# An antibody Fv against a stress-response A/B barrel protein

A tryptophan, followed by two acidic residues, sits on a strand near the end of this target, a stress-response A/B barrel domain-containing protein from a Chloroflexia bacterium.

Target sequence: MFGTIAHATLKPGQEGKLEAQLQDWKRDIRPKIPGPVVNLVGHRAGKLDEVVFIALTQDEATYRKLAEMPEQHQFYLRFNEVFTGEPTWEDVELEWDIRD

Starting Fv: VH: EVQLVESGPALVKPTQTLTLTCSFSGFSVSNSNIHISWIRQPPGKALEWLALISSSSSSDYITYSSSLKTRLTISKDTSKSQVVLTMTNMDPVDTATYYCARLLRGWGTPIPAFGLWGRGTLVTVSS VL: QPVLTQPPSASGTPGQRVTISCSGSSSNIGSSFVSWYQQVPGTAPKLLIYGNSFRPSGVPDRFSGSKSATSASLAISGLQSEDEADYYCAAGDSSNYRVVVFGGGTKLTVL

Folding the sequences together gives this model.
Amino acid sequence: MFGTIAHATLKPGQEGKLEAQLQDWKRDIRPKIPGPVVNLVGHRAGKLDEVVFIALTQDEATYRKLAEMPEQHQFYLRFNEVFTGEPTWEDVELEWDIRD
Amino acid sequence: EVQLVESGPALVKPTQTLTLTCSFSGFSVSNSNIHISWIRQPPGKALEWLALISSSSSSDYITYSSSLKTRLTISKDTSKSQVVLTMTNMDPVDTATYYCARLLRGWGTPIPAFGLWGRGTLVTVSS
Amino acid sequence: QPVLTQPPSASGTPGQRVTISCSGSSSNIGSSFVSWYQQVPGTAPKLLIYGNSFRPSGVPDRFSGSKSATSASLAISGLQSEDEADYYCAAGDSSNYRVVVFGGGTKLTVL
């Protein structure tokens, strides 16, 4: 699988809006992505405003097509409204899958 | 306010190396937020794409125009909020307005569309 | 030679609809999204359309874009004198998705 690990700082009081935006993404964008998707969102342990996102698709080609979708760009603009700045991104490629 | 500003010499002699700087302000600057391209336009002629630097926190993705690849180098300086283009062996046909522009984003990877442009800087190559 | 082909000029009268074509190949327009730029003489280009048909905030809805196979089109309805400018299409490249290619540009004259 290929995708990204991202970090951003949440503005005070925006957790509910963030959750709503993630539900919108699942409703509106997820159905357009072929194959398995991992989209996990949390925060650094003990730091509720330091949000961490793990987003993976089946391969790099799928990830690139997702990133280029105009609907994804529109979502990204709304998503950024709850953070103090743009997220930082680390692209990753998973070599081993040892999950149960 | 989000801005890009190009800077460099207005006049360059043939065979010299051109160095252009794109300075940006009004948005958060980190390794993963640098998605800058250089485009040039000779007087009265079409836009020509030159180079792109697109960064993640762990790596830089750099591409060049295939016809100019051997003459171009693009780099970044995050601490100065700058991207630098170097073009070697300048010739009078390289006389153009040089623009820097920032790509749009949909996720971790940018979209091949230029949402923000600098005002451009004219570079004349003459002996 | 520009990689994407546009007519070198187009014209119309105020209130009319004008279209500008952009022809490419399966390796660029056929496999990538198209963007369109307006350049008023003496100024930097401005993004009009991205993702084939999407307008960024602040672009009037009389500008519209479309794509079919390896060709793209920009339409301007309700033509106004301030629309007189150069228009460029651009697309990515399937062989290297971080490469961008431009059309040769179209000079639009408002009569």
């Amino acid at each position: 699988m290929f995708g990204t690990i991202a970090h951003a700082t949440l503005k005070p009081g925006q957790e509910g809006k963030l959750e709503a935006q993630l539900q919108d993404w699942k409703r509106d964008i997820r159905p357009k992505i072929p194959g398995p998707v991992v989209n996990l969102v949390g925060h650094r342990a003990g730091k509720l405003d330091e949000v961490v996102f793990i987003a993976l698709t089946q391969d790099e080609a799928t990830y690139r097509k997702l990133a280029e979708m105009p609907e994804q760009h529109q979502f990204y603009l709304r998503f950024n409204e709850v953070f103090t700045g743009e997220p930082t991104w680390e692209d990753v490629e998973l070599e081993w899958d040892i999950r149960d | 306010e989000v801005q890009l500003v190009e800077s460099g010499p207005a006049l360059v002699k043939p065979t010299q190396t051109l160095t252009l700087t794109c300075s940006f302000s009004g948005f958060s600057v980190s390794n993963s937020n640098i998605h800058i391209s250089w485009i040039r336009q000779p007087p009265g002629k079409a836009l020509e794409w030159l180079a792109l630097i697109s960064s993640s926190s762990s790596s830089d993705y750099i591409t060049y125009s295939s016809s100019l690849k051997t003459r171009l180098t693009i780099s970044k300086d995050t601490s100065k909020s700058q991207v630098v283009l170097t073009m070697t062996n300048m010739d009078p046909v390289d006389t153009a307005t040089y623009y820097c522009a920032r790509l749009l984003r949909g996720w971790g990877t940018p979209i091949p569309a230029f949402g923000l442009w600098g005002r451009g800087t004219l570079v004349t190559v003459s002996s | 030679q520009p990689v994407l082909t546009q007519p070198p000029s187009a014209s119309g009268t105020p209130g009319q609809r004008v279209t500008i074509s952009c022809s490419g190949s399966s390796s660029n327009i056929g496999s990538s999204f198209v963007s369109w730029y307006q350049q008023v003489p003496g100024t930097a280009p401005k993004l009009l359309i991205y993702g084939n048909s999407f307008r960024p905030s602040g672009v009037p809805d009389r500008f519209s874009g479309s794509k079919s196979a390896t060709s793209a089109s920009l339409a301007i309805s309700g033509l106004q004198s301030e629309d007189e400018a150069d228009y460029y299409c651009a697309a990515g490249d399937s062989s290297n998705y971080r490469v961008v290619v431009f059309g040769g540009g179209t000079k639009l004259t408002v009569l």

The tryptophan is target W89. Binder residues are marked HC (heavy chain) or LC (light chain) and numbered sequentially along each chain, not by an antibody scheme. Every structure and binding outcome here is computed, and none is measured. Each round mutates the working design, the best so far, and is compared with it.

## The L3, H2 and H3 loops

Q: Round 1 makes LC Y97R in CDR-L3. The starting design has no reliable pose, so the tyrosine has no assignable partner. Does the mutation sacrifice predicted binding strength?

A: Yes, predicted strength falls, and the mutation is dropped. Arginine trades an aromatic ring for a flexible positive charge, but the pose remains uncertain and no contact explains the loss.

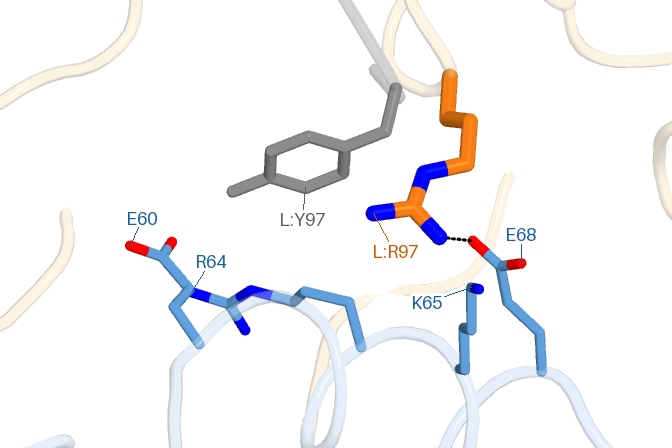
LC Y97R near target E60, R64, K65 and E68, with the old side chain gray, the new one orange and target residues blue. These views use one predicted model apiece and draw its polar contacts as dashes; the text follows the consensus of the predictions, so the two can differ.

Q: Round 2 makes HC S57D in CDR-H2, where the serine's contacts are likewise unknown. How would you characterise the impact on the modelled bound state?

A: The modelled bound state is destabilised, so serine stays. Aspartate adds a negative charge, but without a trustworthy pose the cause is unclear.

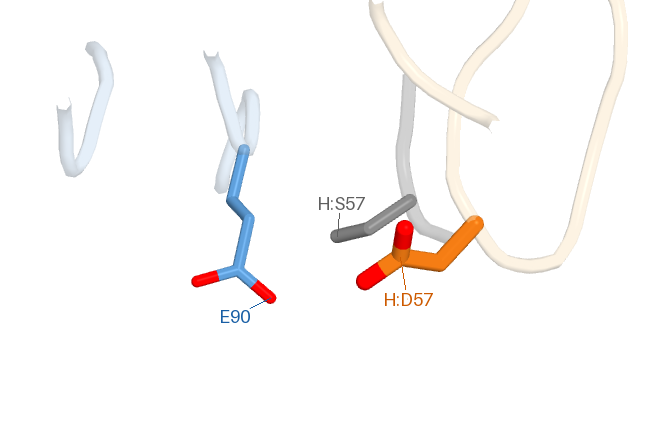
HC S57D in an overlay with target E90.

Q: Round 3 makes HC I111L in CDR-H3, at another residue with no assignable contacts. If the binder carried it, would predicted binding get stronger?

A: Yes, it is predicted to get stronger, and the mutation joins the working design. A credible pose appears, with HC L111 resting against target E68 and H73. Leucine branches one carbon farther from the backbone than isoleucine, which may let it fit this helical surface better.

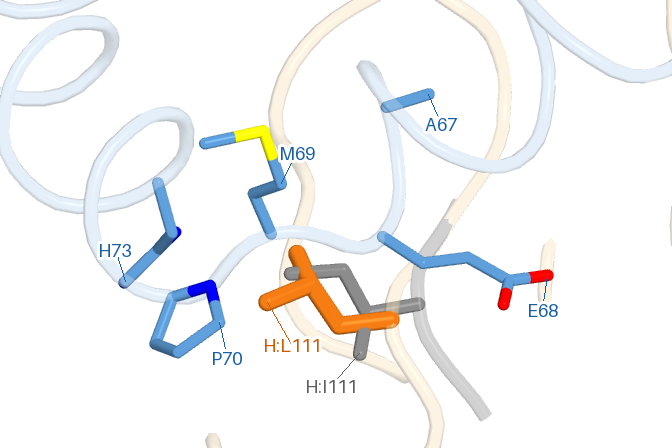
HC I111L beside target A67, E68, M69, P70 and H73.

## Along the W89 strand

Q: Round 4 makes HC N33R in CDR-H1, where the asparagine grazes target W89. Is the binder predicted to bind better or worse than the working design?

A: Worse, in the prediction, so asparagine stays. The variant has no dependable pose. A long, charged side chain may be hard to accommodate so close to the tryptophan.

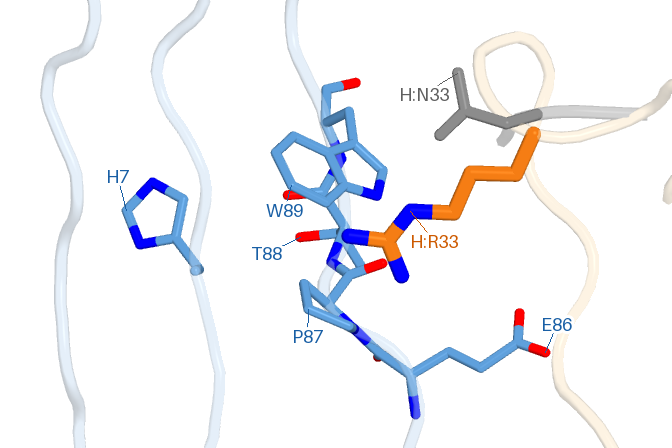
HC N33R in an overlay with target H7, E86, P87, T88 and W89.

Q: Round 5 makes HC S57G. In the working design, this serine makes only glancing contact with target D91. Does the mutation make the predicted association less stable?

A: No, the predicted association becomes more stable, and glycine is carried forward. HC G57 forms a backbone-to-backbone hydrogen bond with target W89. Glycine's flexibility probably lets the loop settle against the strand. In hindsight, the aspartate of round 2 would offer no such freedom and would bring negative charge toward target E90 and D91.

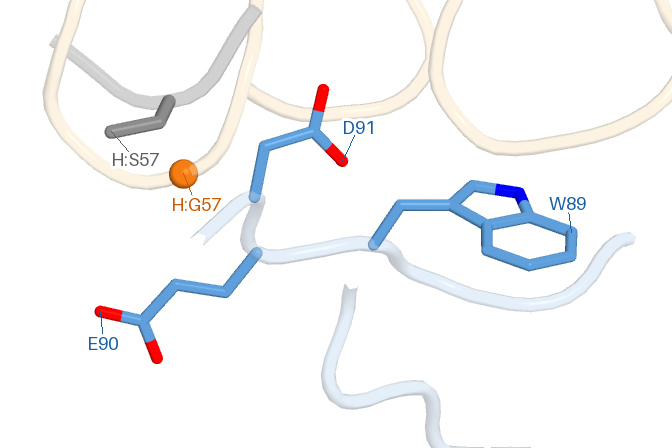
HC S57G beside target W89, E90 and D91.

## The helical face and the loops around it

Q: Round 6 combines HC S30H in CDR-H1 with HC G106M in CDR-H3. The serine brushes target T88, and the glycine's backbone hydrogen-bonds to target Q72. Does the pair sacrifice predicted binding strength?

A: Yes, a great deal of predicted strength is lost, and both mutations are discarded. The pose becomes uncertain. Methionine may crowd a close backbone approach to the helix, but its effect cannot be separated from that of the histidine.

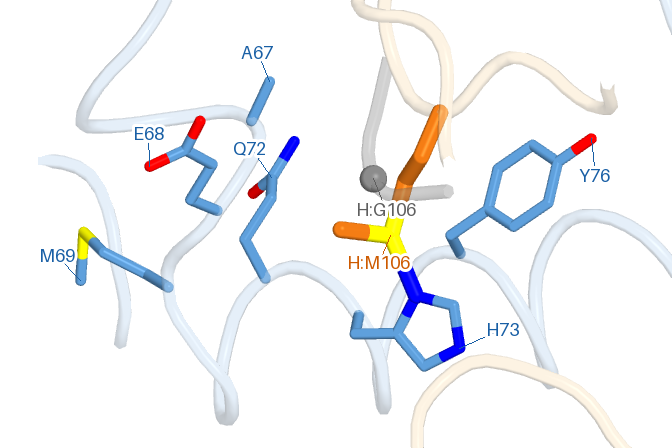
HC G106M near target A67, E68, M69, Q72, H73 and Y76.

Q: Round 7 combines HC L111I with LC Y97P. The leucine lies against target E68 and H73, and the tyrosine against target R64. What is the impact on the modelled bound state?

A: The modelled bound state is greatly destabilised, and neither mutation is kept. No reliable pose remains. Returning to isoleucine undoes the favourable change of round 3, while proline removes a ring and constrains CDR-L3. Both could contribute.

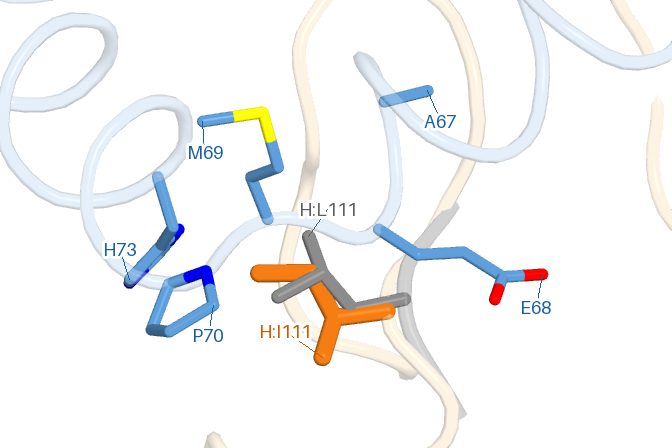
HC L111I in an overlay with target A67, E68, M69, P70 and H73.

Q: Round 8 combines HC S30T with HC G106L, again replacing the serine that brushes target T88 and the glycine bonded to target Q72. Would predicted binding get stronger?

A: No, it would weaken sharply in the prediction, so the working design stands. The pose is again unresolved. Serine to threonine is a modest change, which makes bulk at HC 106 the likelier problem here and in round 6. Neither round isolates it, however.

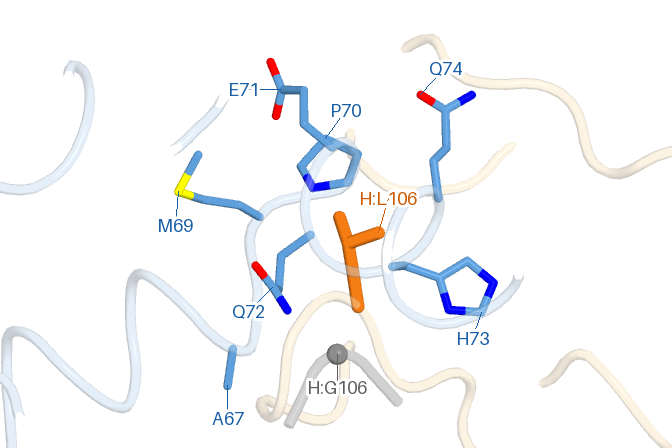
HC G106L in an overlay with target A67, P70, Q72 and H73.

Q: Round 9 makes HC T109D in CDR-H3. The threonine sits against target A67 and hydrogen-bonds to target D91. Is the predicted binding better or worse?

A: Predicted binding is far worse, and threonine stays. The variant cannot be placed with confidence. Threonine's hydroxyl can donate a hydrogen bond to target D91, whereas aspartate would probably repel that residue.

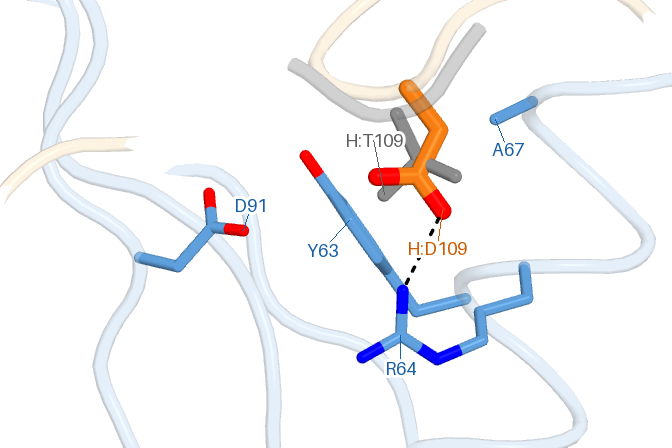
HC T109D near target Y63, R64, A67 and D91.

Q: Round 10 makes LC Y97F, removing the hydroxyl from the ring that leans on target R64. Does the predicted association become less stable?

A: No, predicted stability is about the same, and the working design keeps tyrosine. Phenylalanine still contacts target R64 and also touches E68. The hydroxyl seems dispensable. The ring may matter more, which would fit the results with arginine and proline at this position.

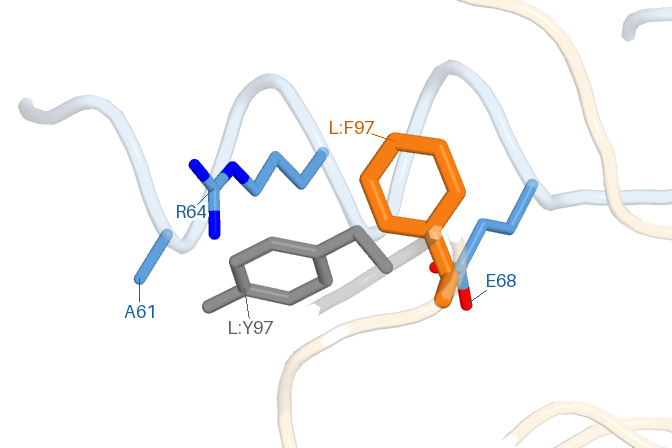
LC Y97F beside target A61, R64 and E68.

## CDR-H3 and the first loop of each chain

Q: Round 11 combines HC L104V in CDR-H3 with LC S32N in CDR-L1. The leucine rests on target H73, and the serine has no consistent partner. Does the pair sacrifice predicted binding strength?

A: No, predicted strength improves, and both mutations enter the working design. HC V104 has no lasting target contact and LC N32 only grazes target E68, but the pose shifts.

HC W107 now presses against target F53 and hydrogen-bonds to Y63. HC R105 gives up its backbone hydrogen bond to target H73 and its contact with Y76, and lies against E86 instead. HC R102 loses its salt bridge with target E86. The gain plausibly comes from reseating CDR-H3 and its tryptophan, though neither mutation can be credited alone.

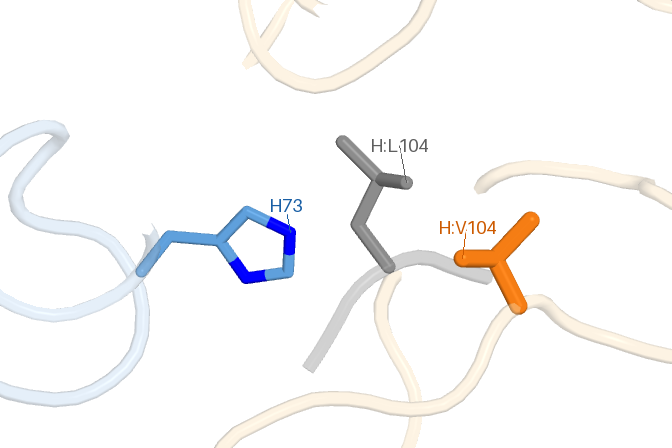
HC L104V near target H73.

Q: Round 12 makes HC S32N, this time in CDR-H1, at a serine with no regular target contact. How does it affect the modelled bound state?

A: The modelled bound state is destabilised, so the mutation is dropped. The asparagine reaches target T88, but HC S56 loses its hydrogen bond to target D91. The new contact apparently costs a more useful one in the neighbouring loop.

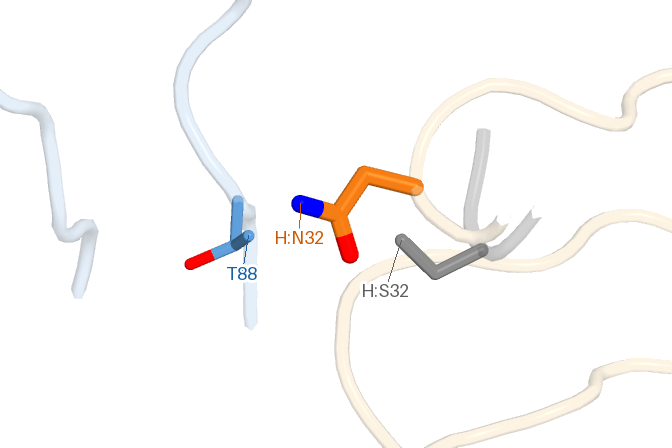
HC S32N in an overlay with target T88.

Q: Round 13 tries HC T109D on the current working design, where the threonine only skims target R64 and A67. Would predicted binding get stronger in this setting?

A: No, it is predicted to weaken greatly, and threonine stays. The aspartate lies against target R64 and forms a salt bridge with it, but also sits close to the like charge of D91.

The pose shifts. HC R102 regains its salt bridge with target E86 and HC W107 picks up Y76, but the tryptophan loses its contacts with target Y63 and A67, including the hydrogen bond to Y63. Repulsion from D91 would account for both this result and round 9, and the new salt bridges do not make up the loss.

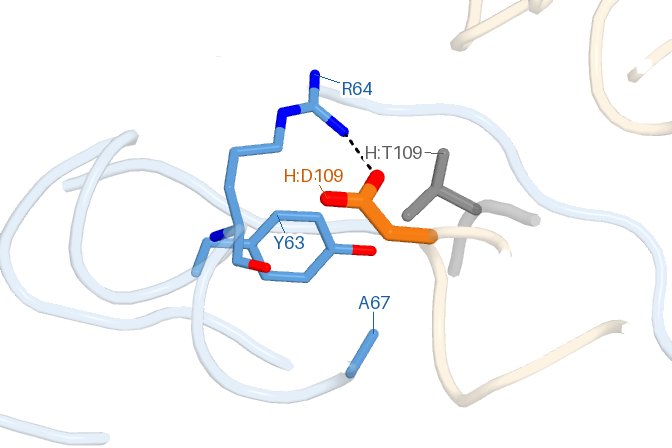
HC T109D beside target Y63, R64 and A67.

Q: Round 14 makes HC L103S in CDR-H3, at a leucine with no persistent target contact. Does that leave predicted binding better or worse?

A: Predicted binding is worse, and leucine stays. Serine has no steady partner either, so target contacts do not explain the result. The leucine may support the loop's shape from within the antibody.

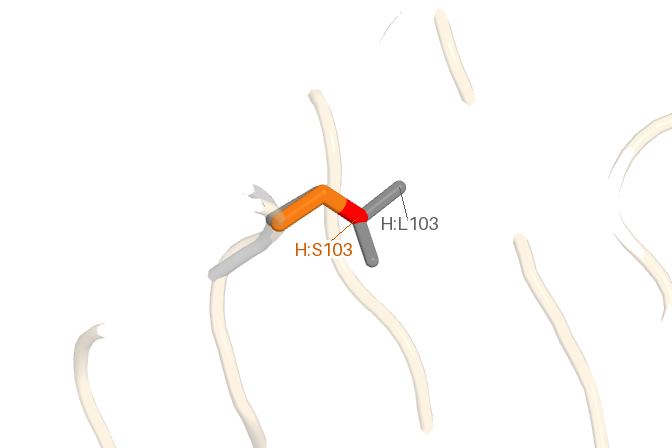
HC L103S, with no target residue close enough to be drawn.

## Around D91 and the neighbouring helices

Q: Round 15 combines HC S56A in CDR-H2 with LC F54G in CDR-L2. The serine hydrogen-bonds to target D91, and the phenylalanine covers target H73, Q74 and L77. Does the predicted association become less stable?

A: Yes, the predicted association becomes much less stable, and both mutations are discarded. No convincing pose survives. Alanine lacks the hydroxyl and glycine lacks the ring, so the binder probably loses its hold on both strand and helix. The share due to each mutation is unknown.

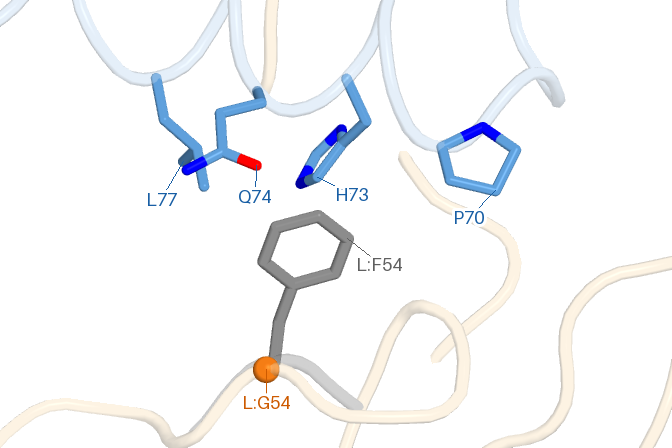
LC F54G in an overlay with target P70, H73, Q74 and L77.

Q: Round 16 makes HC T109Q, replacing the threonine that lightly touches target R64 and A67. Does it sacrifice predicted binding strength?

A: No, predicted strength improves, and glutamine is kept. It hydrogen-bonds to both the backbone and the side chain of target R64, and nestles against R64 and A67. HC Y61 also gains a hydrogen bond to target R64. HC W107 gains contact with target Y76 while losing A55 and Y63, including the hydrogen bond to Y63.

Glutamine likely suits this spot because it reaches farther than threonine and can engage the arginine without bringing aspartate's charge near target D91.

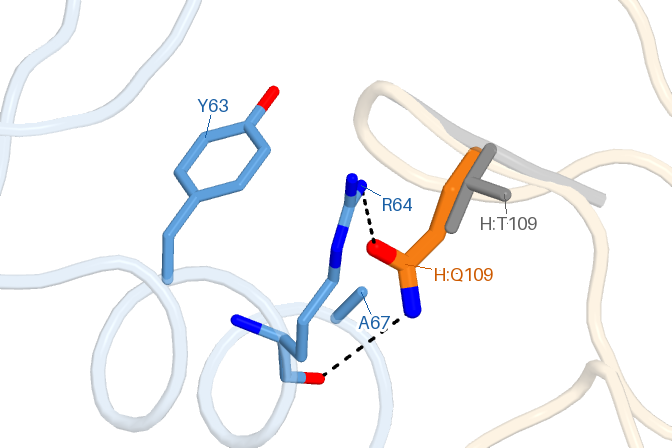
HC T109Q beside target Y63, R64 and A67.

## The whole interface

The best design comes from round 16 and carries HC S57G, L104V, T109Q and I111L, together with LC S32N. It is predicted to bind far better than the starting design, and its interface is modelled with confidence.

Final Fv: VH: EVQLVESGPALVKPTQTLTLTCSFSGFSVSNSNIHISWIRQPPGKALEWLALISSSGSSDYITYSSSLKTRLTISKDTSKSQVVLTMTNMDPVDTATYYCARLVRGWGQPLPAFGLWGRGTLVTVSS VL: QPVLTQPPSASGTPGQRVTISCSGSSSNIGSNFVSWYQQVPGTAPKLLIYGNSFRPSGVPDRFSGSKSATSASLAISGLQSEDEADYYCAAGDSSNYRVVVFGGGTKLTVL

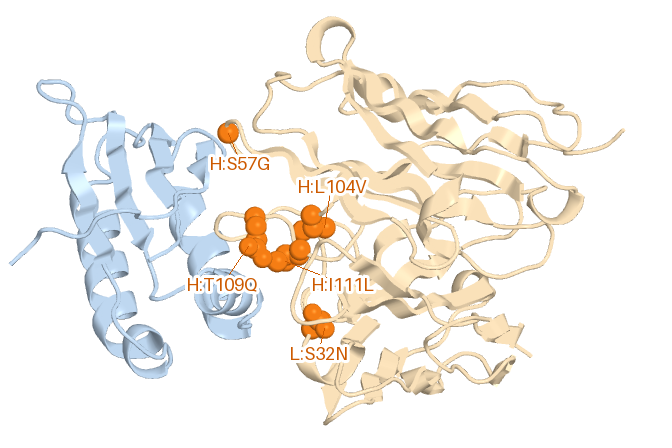
The whole final complex, with the target pale blue, the binder pale orange and the side chains that differ from the start as orange spheres.

## What this target wants

The predictions favour a large aromatic residue at the centre of the site. HC W107, never mutated here, sits among target F53, A67, Q72, F75, Y76, F79 and W89.

On the helical face they favour nonpolar and aromatic side chains. HC L111 meets target H73, and HC P112 meets E68. LC F33 covers target E68, M69 and P70, LC Y50 stacks against and hydrogen-bonds to H73, and LC F54 spans P70, H73, Q74 and L77. At LC 97, tyrosine and phenylalanine serve about equally.

Around target R64 and D91, the predictions favour neutral hydrogen-bonding groups: glutamine at HC 109, tyrosine at HC 61 and serine at HC 56, with a flexible glycine at HC 57. Toward the edges, LC R98 forms a salt bridge with target E60, despite lying near R64, and HC R105 rests on target E86.

The predictions argue against aspartate at HC 109 or HC 57, arginine at HC 33 or LC 97, isoleucine at HC 111, asparagine at HC 32 and serine at HC 103. On the weaker evidence of paired mutations, they also discourage adding bulk at HC G106, putting proline at LC 97, or stripping the side-chain groups from HC S56 and LC F54.